The target is DNA-directed RNA polymerase subunit Rpo7, from the Asgard group: MAVGLIVLRVLLSGEERPQVYSIVTVKDIVRIPPNQFGQPINEAALVHLRKNHENVLDRDIGLIIAVIEIDDIGQGRLIPGDGATYHSVTYKVLTFKPIRGEIIEGNVVELMDFGAFIRMGPLDGLCHVSQICDDFITQDSKGNALLGKESGRILAEGNQVRARITSISFESGNRSGKLGLTMRQPFLGKIGPDQSWVEDDVKAAHGETPKKEKKKHPERQTG

The starting design is a 65-residue minibinder: MIDPFGSLGLFGNLKGMKDPKAALKQLYEGYKEAAENPEDYSEDTREQARINAENIKEMLKELDK

Structure prediction before any mutation:
């Protein structure tokens, strides 16, 4: 059982800047099964802590990116009927706590008529159709893309995107939090080596003519 | 070049990594590079990257104690 979370931050003389990365000290209990008794206890415990906690978004401490080190590990205790040892541990984790306004990059994993689902490592997010770009958005007839009617822009599964977090929500019983996203701001949207809405929007803001996407959907020319 | 905000590539690359200082250094370099790239990032994104880089640099100092 986790016994408590202590967030340690260094505040330097009234800095008001948001900080989303932290080193957090956690107290927990780790179970070491008998087949691992031949390993140094710190190594065995680290393996279990990393397996159980890394890449999990927790409401209180954020996303655990890495288990850094064990500060203290107690003597093993046995529970009748269980050959494993149970150890109290104190350890440090590196966390990323998503906040509104933070920029994150990811790829489209699913498209719906109401928006696009974006995966950003272990984090998931939804970009509502109104937040994709400044255009009228329709889903194509096959459901494989969202199309900007005026711009000719295309958003498809697998496309890489840059988005800003606008909301963070956790559902009861779900360990994964969900992010609300916008791509409808300068320097946000579809990115990638072939086509970039980001580059096009920067050029338009400076009076340049944006490039339309030149790659086409497969065309039925012999049909 | 390292994705400066890392969630796609950085978090995936960190899985299984046994050296958290290497992970923090990778994050730091990514944010530092983004902060210096006005062609790809807005000023407020670059300021956010500067804040994140400074924060990570302080964490690296704490780990060296």
């Amino acid at each position: 059982m986790a016994v408590g979370l202590i967030v340690l931050r260094v505040l330097l003389s009234g800095e008001e800047r948001p900080q989303v990365y932290s080193i957090v000290t956690v107290k927990d209990i780790v179970r070491i099964p008998p087949n691992q008794f031949g390993q140094p206890i710190n190594e065995a415990a680290l393996v279990h802590l990393r397996k159980n906690h890394e890449n999990v978004l927790d409401r209180d401490i954020g996303l655990i990116i890495a288990v850094i080190e064990i500060d203290d590990i107690g003597q093993g205790r046995l529970i009748p009927g269980d050959g494993a040892t149970y150890h109290s541990v104190t350890y440090k984790v590196l966390t990323f706590k998503p906040i509104r306004g933070e920029i994150i990059e990811g790829n489209v994993v699913e498209l719906m008529d109401f928006g696009a689902f974006i995966r950003m490592g272990p984090l998931d997010g939804l970009c509502h159709v109104s937040q994709i770009c400044d255009d009228f958005i329709t889903q194509d007839s096959k459901g494989n893309a969202l199309l900007g009617k005026e711009s000719g822009r295309i958003l498809a599964e697998g496309n890489q995107v840059r988005a800003r977090i606008t909301s963070i929500s956790f559902e009861s019983g779900n360990r994964s939090g969900k992010l609300g996203l916008t791509m409808r701001q300068p320097f946000l949207g579809k990115i990638g080596p072939d086509q970039s809405w980001v580059e096009d929007d920067v050029k338009a803001a400076h009076g340049e003519t944006p490039k339309k996407e030149k790659k086409k959907h497969p065309e039925r020319q012999t049909g | 070049m390292i994705d400066p905000f890392g969630s796609l590539g950085l978090f995936g690359n960190l899985k299984g990594m046994k050296d958290p200082k290497a992970a923090l250094k990778q994050l730091y370099e990514g944010y530092k590079e983004a902060a210096e790239n006005p062609e790809d990032y807005s000023e407020d994104t670059r300021e956010q990257a500067r804040i994140n880089a400074e924060n990570i640099k302080e964490m690296l100092k704490e780990l060296d104690k």

The site lies mostly on strands. Target Y21, I23, I65, I68, L94 and F96 form a largely hydrophobic surface, while target E102, E105, R162 and R164 make a charged region around I103 and F187. The binder covers both with an N-terminal loop, two helices and the loop connecting them. All structures and binding effects here are computed, not measured. Each design is built on and compared with the baseline, the best design so far.

With D3->E, L24->N and E39->L, predicted binding comes out far weaker than for the starting design. In the baseline, D3 sits near the like charge of target E105, L24 in helix 1 rests against target L94, and E39 grazes target F187. The variant cannot be placed reliably. Making L24 polar may be costly, but the three changes are not separated.

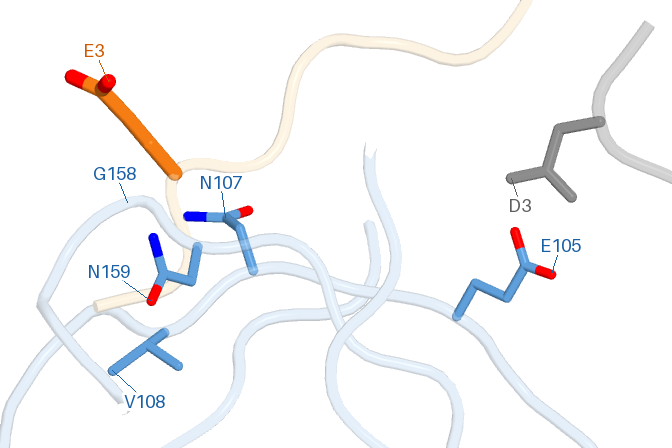
D3->E near target E105, overlaid on the baseline pose, with the old side chain gray, the new one orange and target residues blue. The close-ups each come from a single predicted structure, whose polar contacts are dashed; the text follows the consensus of the predictions, so the two can differ.

F11->Y is flagged for a predicted affinity loss. F11, in the N-terminal loop, nestles among target L63, I65, F96, G121 and P122. The tyrosine's position is uncertain, but its hydroxyl probably suits this nonpolar patch poorly.

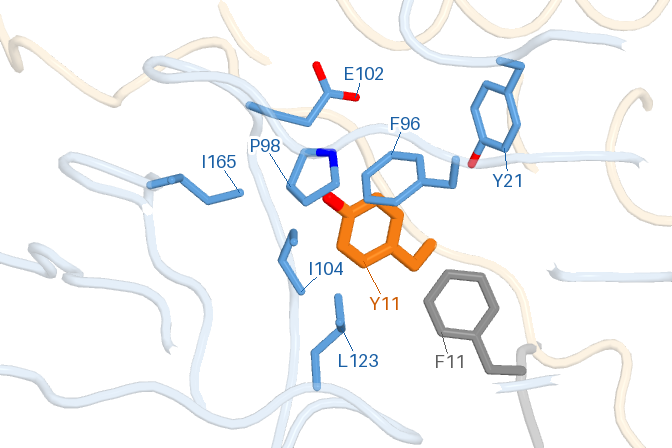
F11->Y on the baseline pose, with target Y21, F96, I104 and L123.

The binder is changed by Y41->N, and a large impairment of binding is predicted. Y41, in the connecting loop, lies against target R162. No dependable model of the new complex emerges, though asparagine lacks the broad aromatic face that can support an arginine.

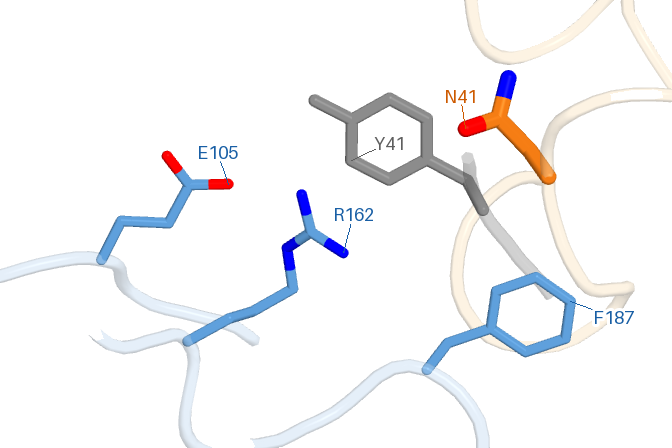
Y41->N on the baseline pose, with target E105, R162 and F187.

For L24->F, L27->G and D40->K, the call is that predicted binding is down. In helix 1, L24 meets target L94 and L27 meets target Y21, while D40 hydrogen-bonds through its backbone to target R162. Glycine removes a packing side chain and can destabilize a helix, but with the new geometry unresolved, no single change can be blamed.

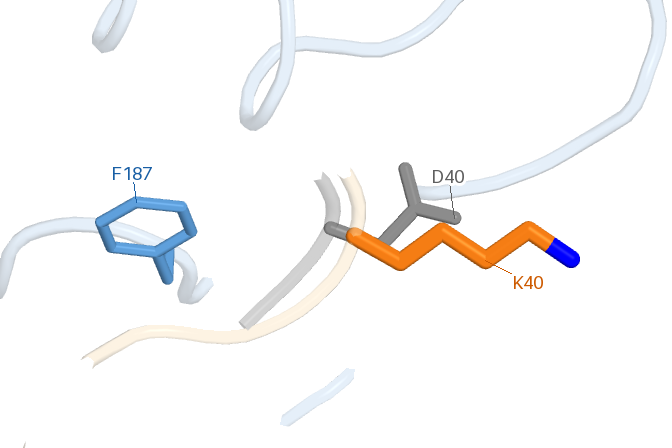
D40->K on the baseline pose, with target F187.

N55->V weakens predicted affinity for the target. From helix 2, N55 contacts target Q19 and hydrogen-bonds to the backbone of target Y21. Valine's side chain cannot make that bond, a plausible cause, although the variant's placement is uncertain.

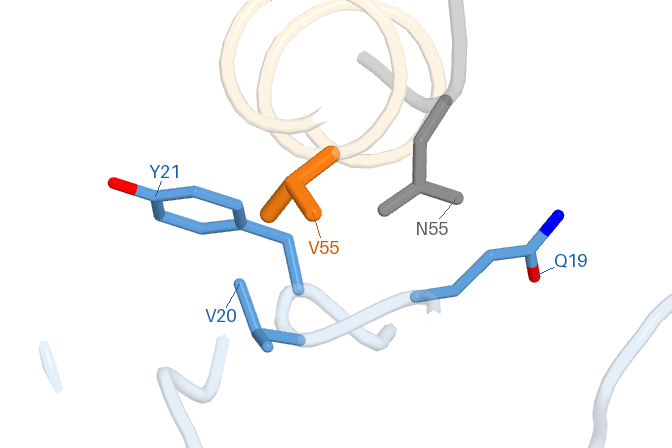
N55->V on the baseline pose, with target Q19, V20 and Y21.

Against the baseline, Y41->D sharply lowers predicted affinity. Aspartate could in principle pair with target R162, but no reliable bound arrangement appears. Together with the asparagine result, this suggests that the ring's packing matters more than a complementary charge.

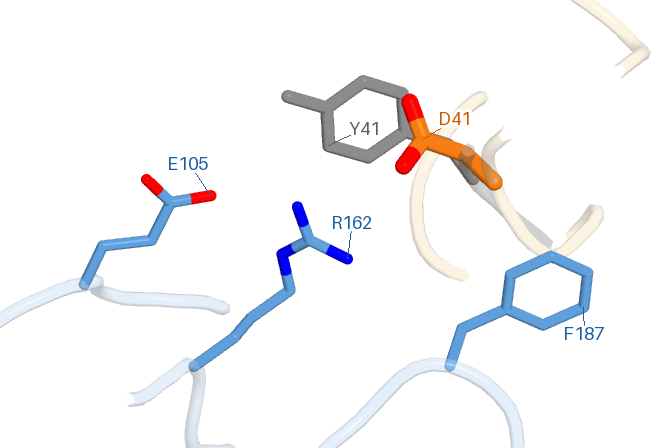
Y41->D on the baseline pose, with target E105, R162 and F187.

With M59->I, modelled binding comes out stronger than for the baseline. This helix 2 position touches target Y21, S22 and I23 both before and after, and binder N55 gains a hydrogen bond to the backbone of target V20. The less flexible isoleucine may seat the helix better along the strand. This design becomes the baseline.

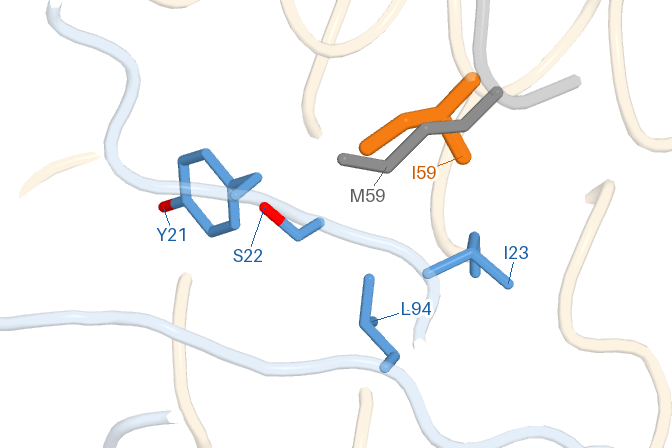
M59->I with target Y21, S22, I23 and L94.

Y31->I draws a flag for a computed loss of affinity. Y31, in helix 1, both leans on and hydrogen-bonds to target Y21, which isoleucine hardly reaches. Binder G9 gains a backbone hydrogen bond to that tyrosine and L10 gains contact with target I104, apparently without making up the loss.

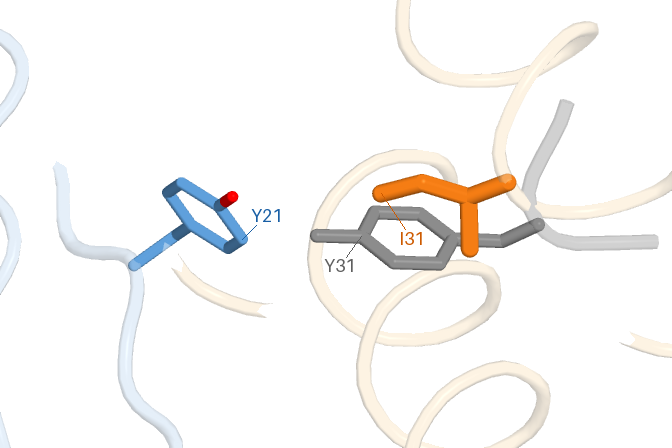
Y31->I with target Y21.

The binder is changed by F11->Y, now alongside I59, and what follows is a large predicted impairment. F11 sits in a patch including target L63, I65, I104, M120 and L123, whereas Y11 lies against target R119, L123 and D124. The binder shifts, losing P20's contact with target I68 and D40's bond to target R162. Again, the hydroxyl seems unwelcome in the hydrophobic patch.

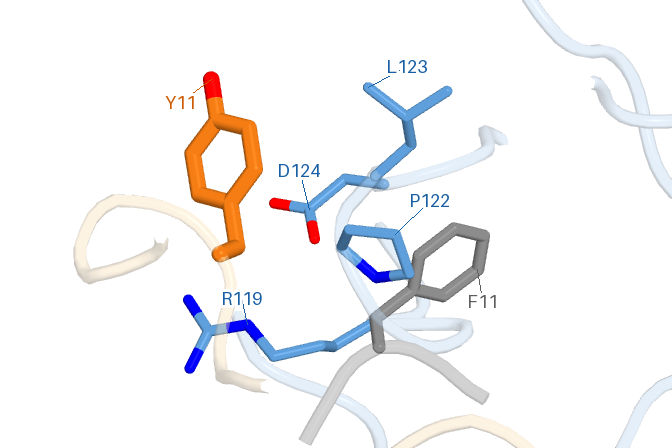
F11->Y with target R119, L123 and D124, the old binder overlaid on the new pose.

The call for F5->L is that predicted binding is flat. F5, in the N-terminal loop, contacts target I103 and E105 and shares a backbone hydrogen bond with the latter. Leucine only brushes target E105, so those interactions appear dispensable here. The baseline keeps F5.

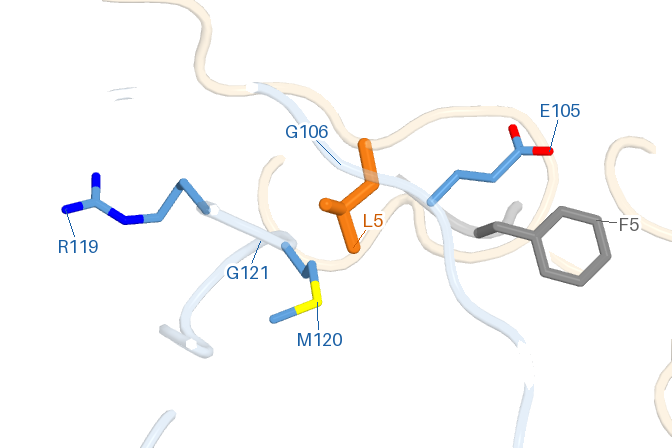
F5->L with target E105, R119 and M120, the old binder overlaid on the new pose.

Q48->F greatly weakens expected affinity. Q48, in helix 2, lies across target E102 and I103, hydrogen-bonding to the glutamate and to the isoleucine's backbone. The variant has no trustworthy placement, but a bulky ring unable to make either bond is a likely cause.

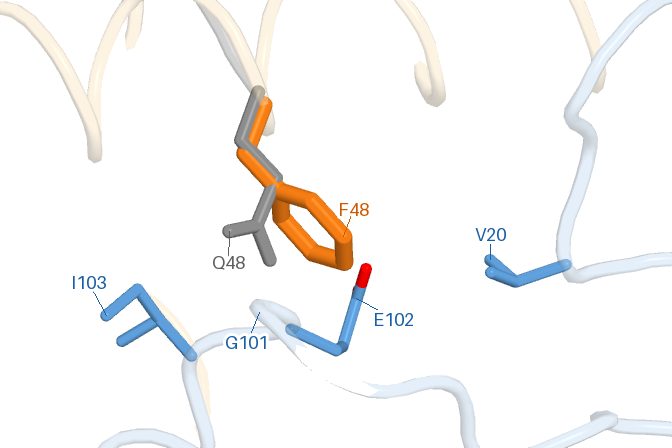
Q48->F on the baseline pose, with target E102 and I103.

L10->I keeps predicted affinity at about the baseline level. Loop residue L10 rests on target Y21 and F96, while isoleucine retains only a glancing contact with the tyrosine. That packing seems to contribute little, and the change is not kept.

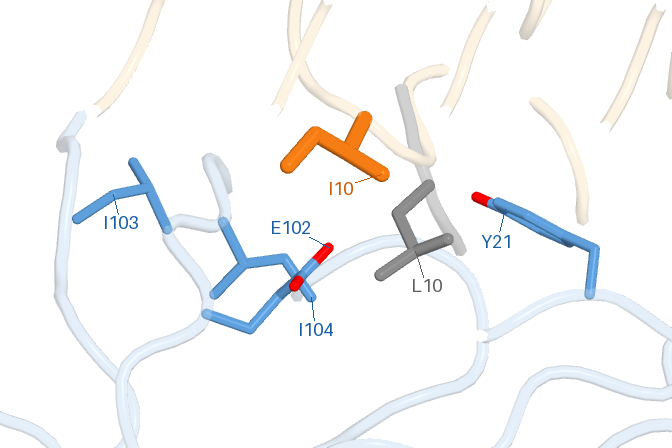
L10->I with target Y21 and I104, the old binder overlaid on the new pose.

With D3->E, F5->Y and E62->Q, computed binding comes out weaker than for the baseline. E3 no longer stays near target E105. Y5 still touches that glutamate but loses the backbone bond and the contact with target I103. Position 62 in helix 2, previously without a steady partner, skims target I23. Since L5 tolerates similar losses, the contacts do not clearly explain this result.

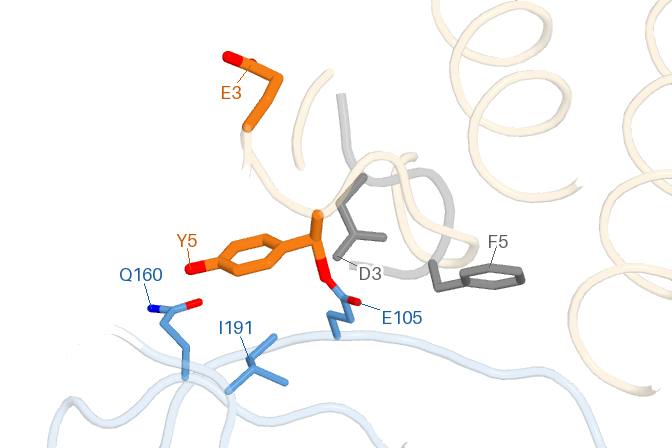
F5->Y and D3->E with target E105, Q160 and I191, the old binder overlaid on the new pose.

The flag on D44->S is a predicted affinity loss. D44, in helix 2, forms a salt bridge with target R164, whereas serine makes only faint contact with target E105 and R162. The binder moves, losing L27's contact with target Y21 and D40's bond to target R162. The charge pair probably helps hold it in position.

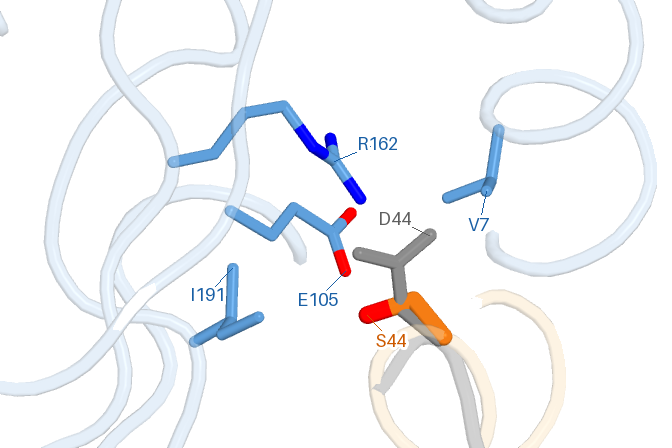
D44->S with target E105 and R162, the old binder overlaid on the new pose.

Changing the binder by F5->N brings a predicted enhancement of binding. Asparagine gives up F5's packing and backbone bond, only grazing target E105 and Q160. Binder L8 now contacts and hydrogen-bonds to target E105, D3 leaves that like charge, and L14 loses contact with target I65. The gain may therefore come from a rearranged loop. N5 joins I59 in the baseline.

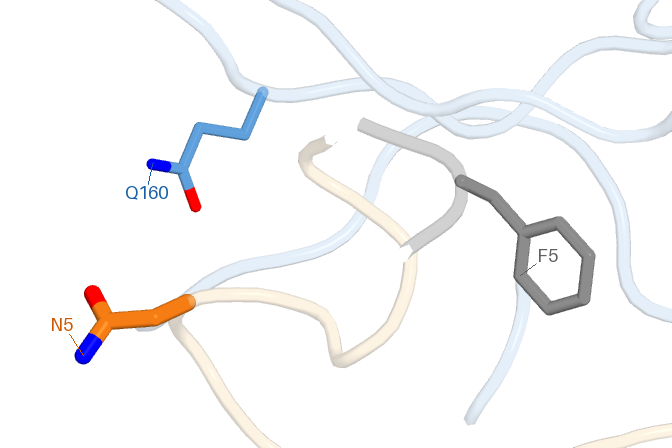
F5->N with target Q160, the old binder overlaid on the new pose.

For I2->N, G9->R and Q48->N, predicted binding is far down. Position 2 goes from no steady contact to brushing target F187. Loop position 9 trades a backbone bond to target E105 for contact with target V20, a salt bridge to target E102 and a backbone bond to target I103. The shorter N48 loses target E102 and I103 and just reaches target R17. The binder shifts, and L8's bonds to target E105 disappear. Losing Q48 may matter, as Q48->F also suggests, but it is not isolated here.

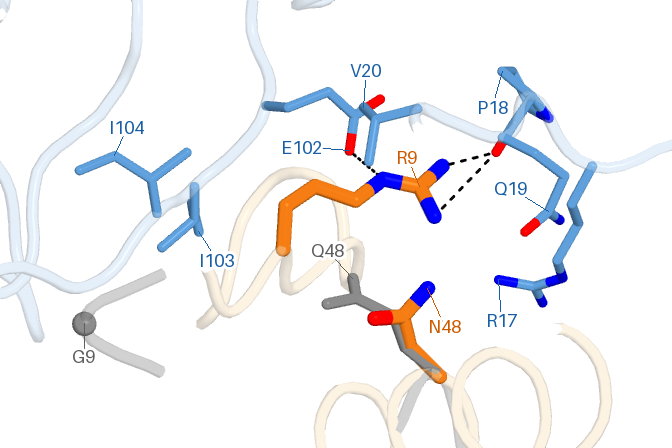
G9->R and Q48->N with target R17, V20, E102 and I103, the old binder overlaid on the new pose.

Together, N5->F, P20->L and T45->Q improve predicted affinity. F5 regains its backbone bond to target E105 and lies along target I103, I104 and E105. In helix 1, L20 keeps proline's contact with target I68 but not with A66. In helix 2, Q45 still touches target I103 and adds hydrogen bonds to target R162 and the backbone of target F187. As the binder shifts, L8 leaves target E105 for F96, Q48 bonds to target E102, and D3 returns near target E105. Glutamine's longer reach may help, though credit belongs to the set, which becomes the baseline.

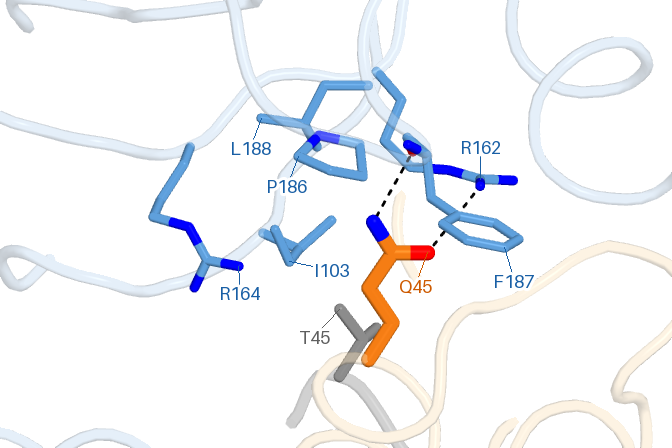
T45->Q with target I103, R162 and F187.

Relative to the baseline, L14->W leaves predicted affinity about level. Loop residue L14 scarcely meets target R50, while tryptophan spreads over target R50, A66 and V67. The added contact brings no evident benefit, and L14 stays.

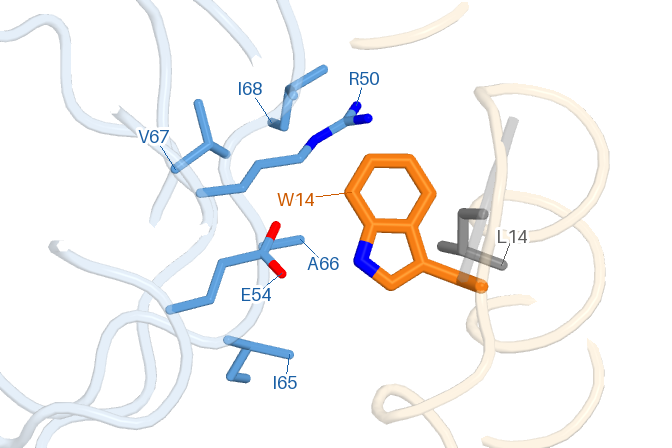
L14->W with target R50, A66 and V67.

The best design carries P20->L, T45->Q and M59->I and is predicted to bind far better than the start: MIDPFGSLGLFGNLKGMKDLKAALKQLYEGYKEAAENPEDYSEDQREQARINAENIKEILKELDK

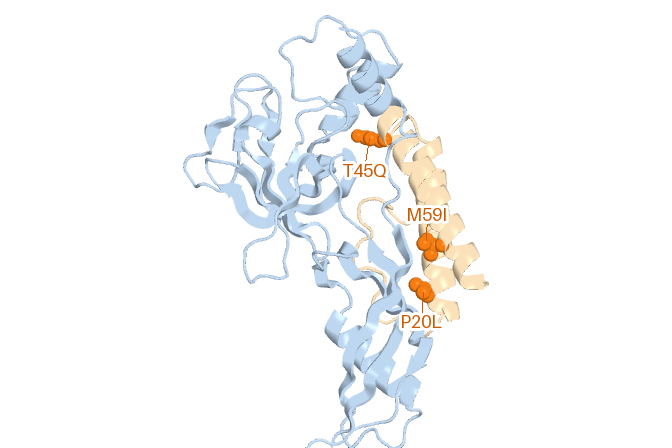
The final complex, with the target pale blue, the binder pale orange and side chains that differ from the start as orange spheres.

The predictions favor a binder that combines hydrophobic packing with well-placed hydrogen bonds to the target's backbone. Around target Y21 and I23, they favor isoleucine at binder position 59, a hydrogen-bonding ring at 31 and asparagine at 55. Near target I65, position 11 does better with phenylalanine than tyrosine. The charged region is best served by binder Q48 against target E102 and I103, an aromatic residue at 41 against target R162, and an acid at 44 against target R164. Binder Q45 and L20 are supported only in combination with F5, and the evidence for leucines at 24 and 27 also comes from grouped changes.

Binder positions 5, 10 and 14 allow some variation, and more contact there need not improve predicted binding. The predictions argue against a hydroxyl on the ring at 11, small polar or acidic residues at 41, removing the charge at 44, and nonpolar replacements for the hydrogen-bonding side chains at 31, 48 and 55.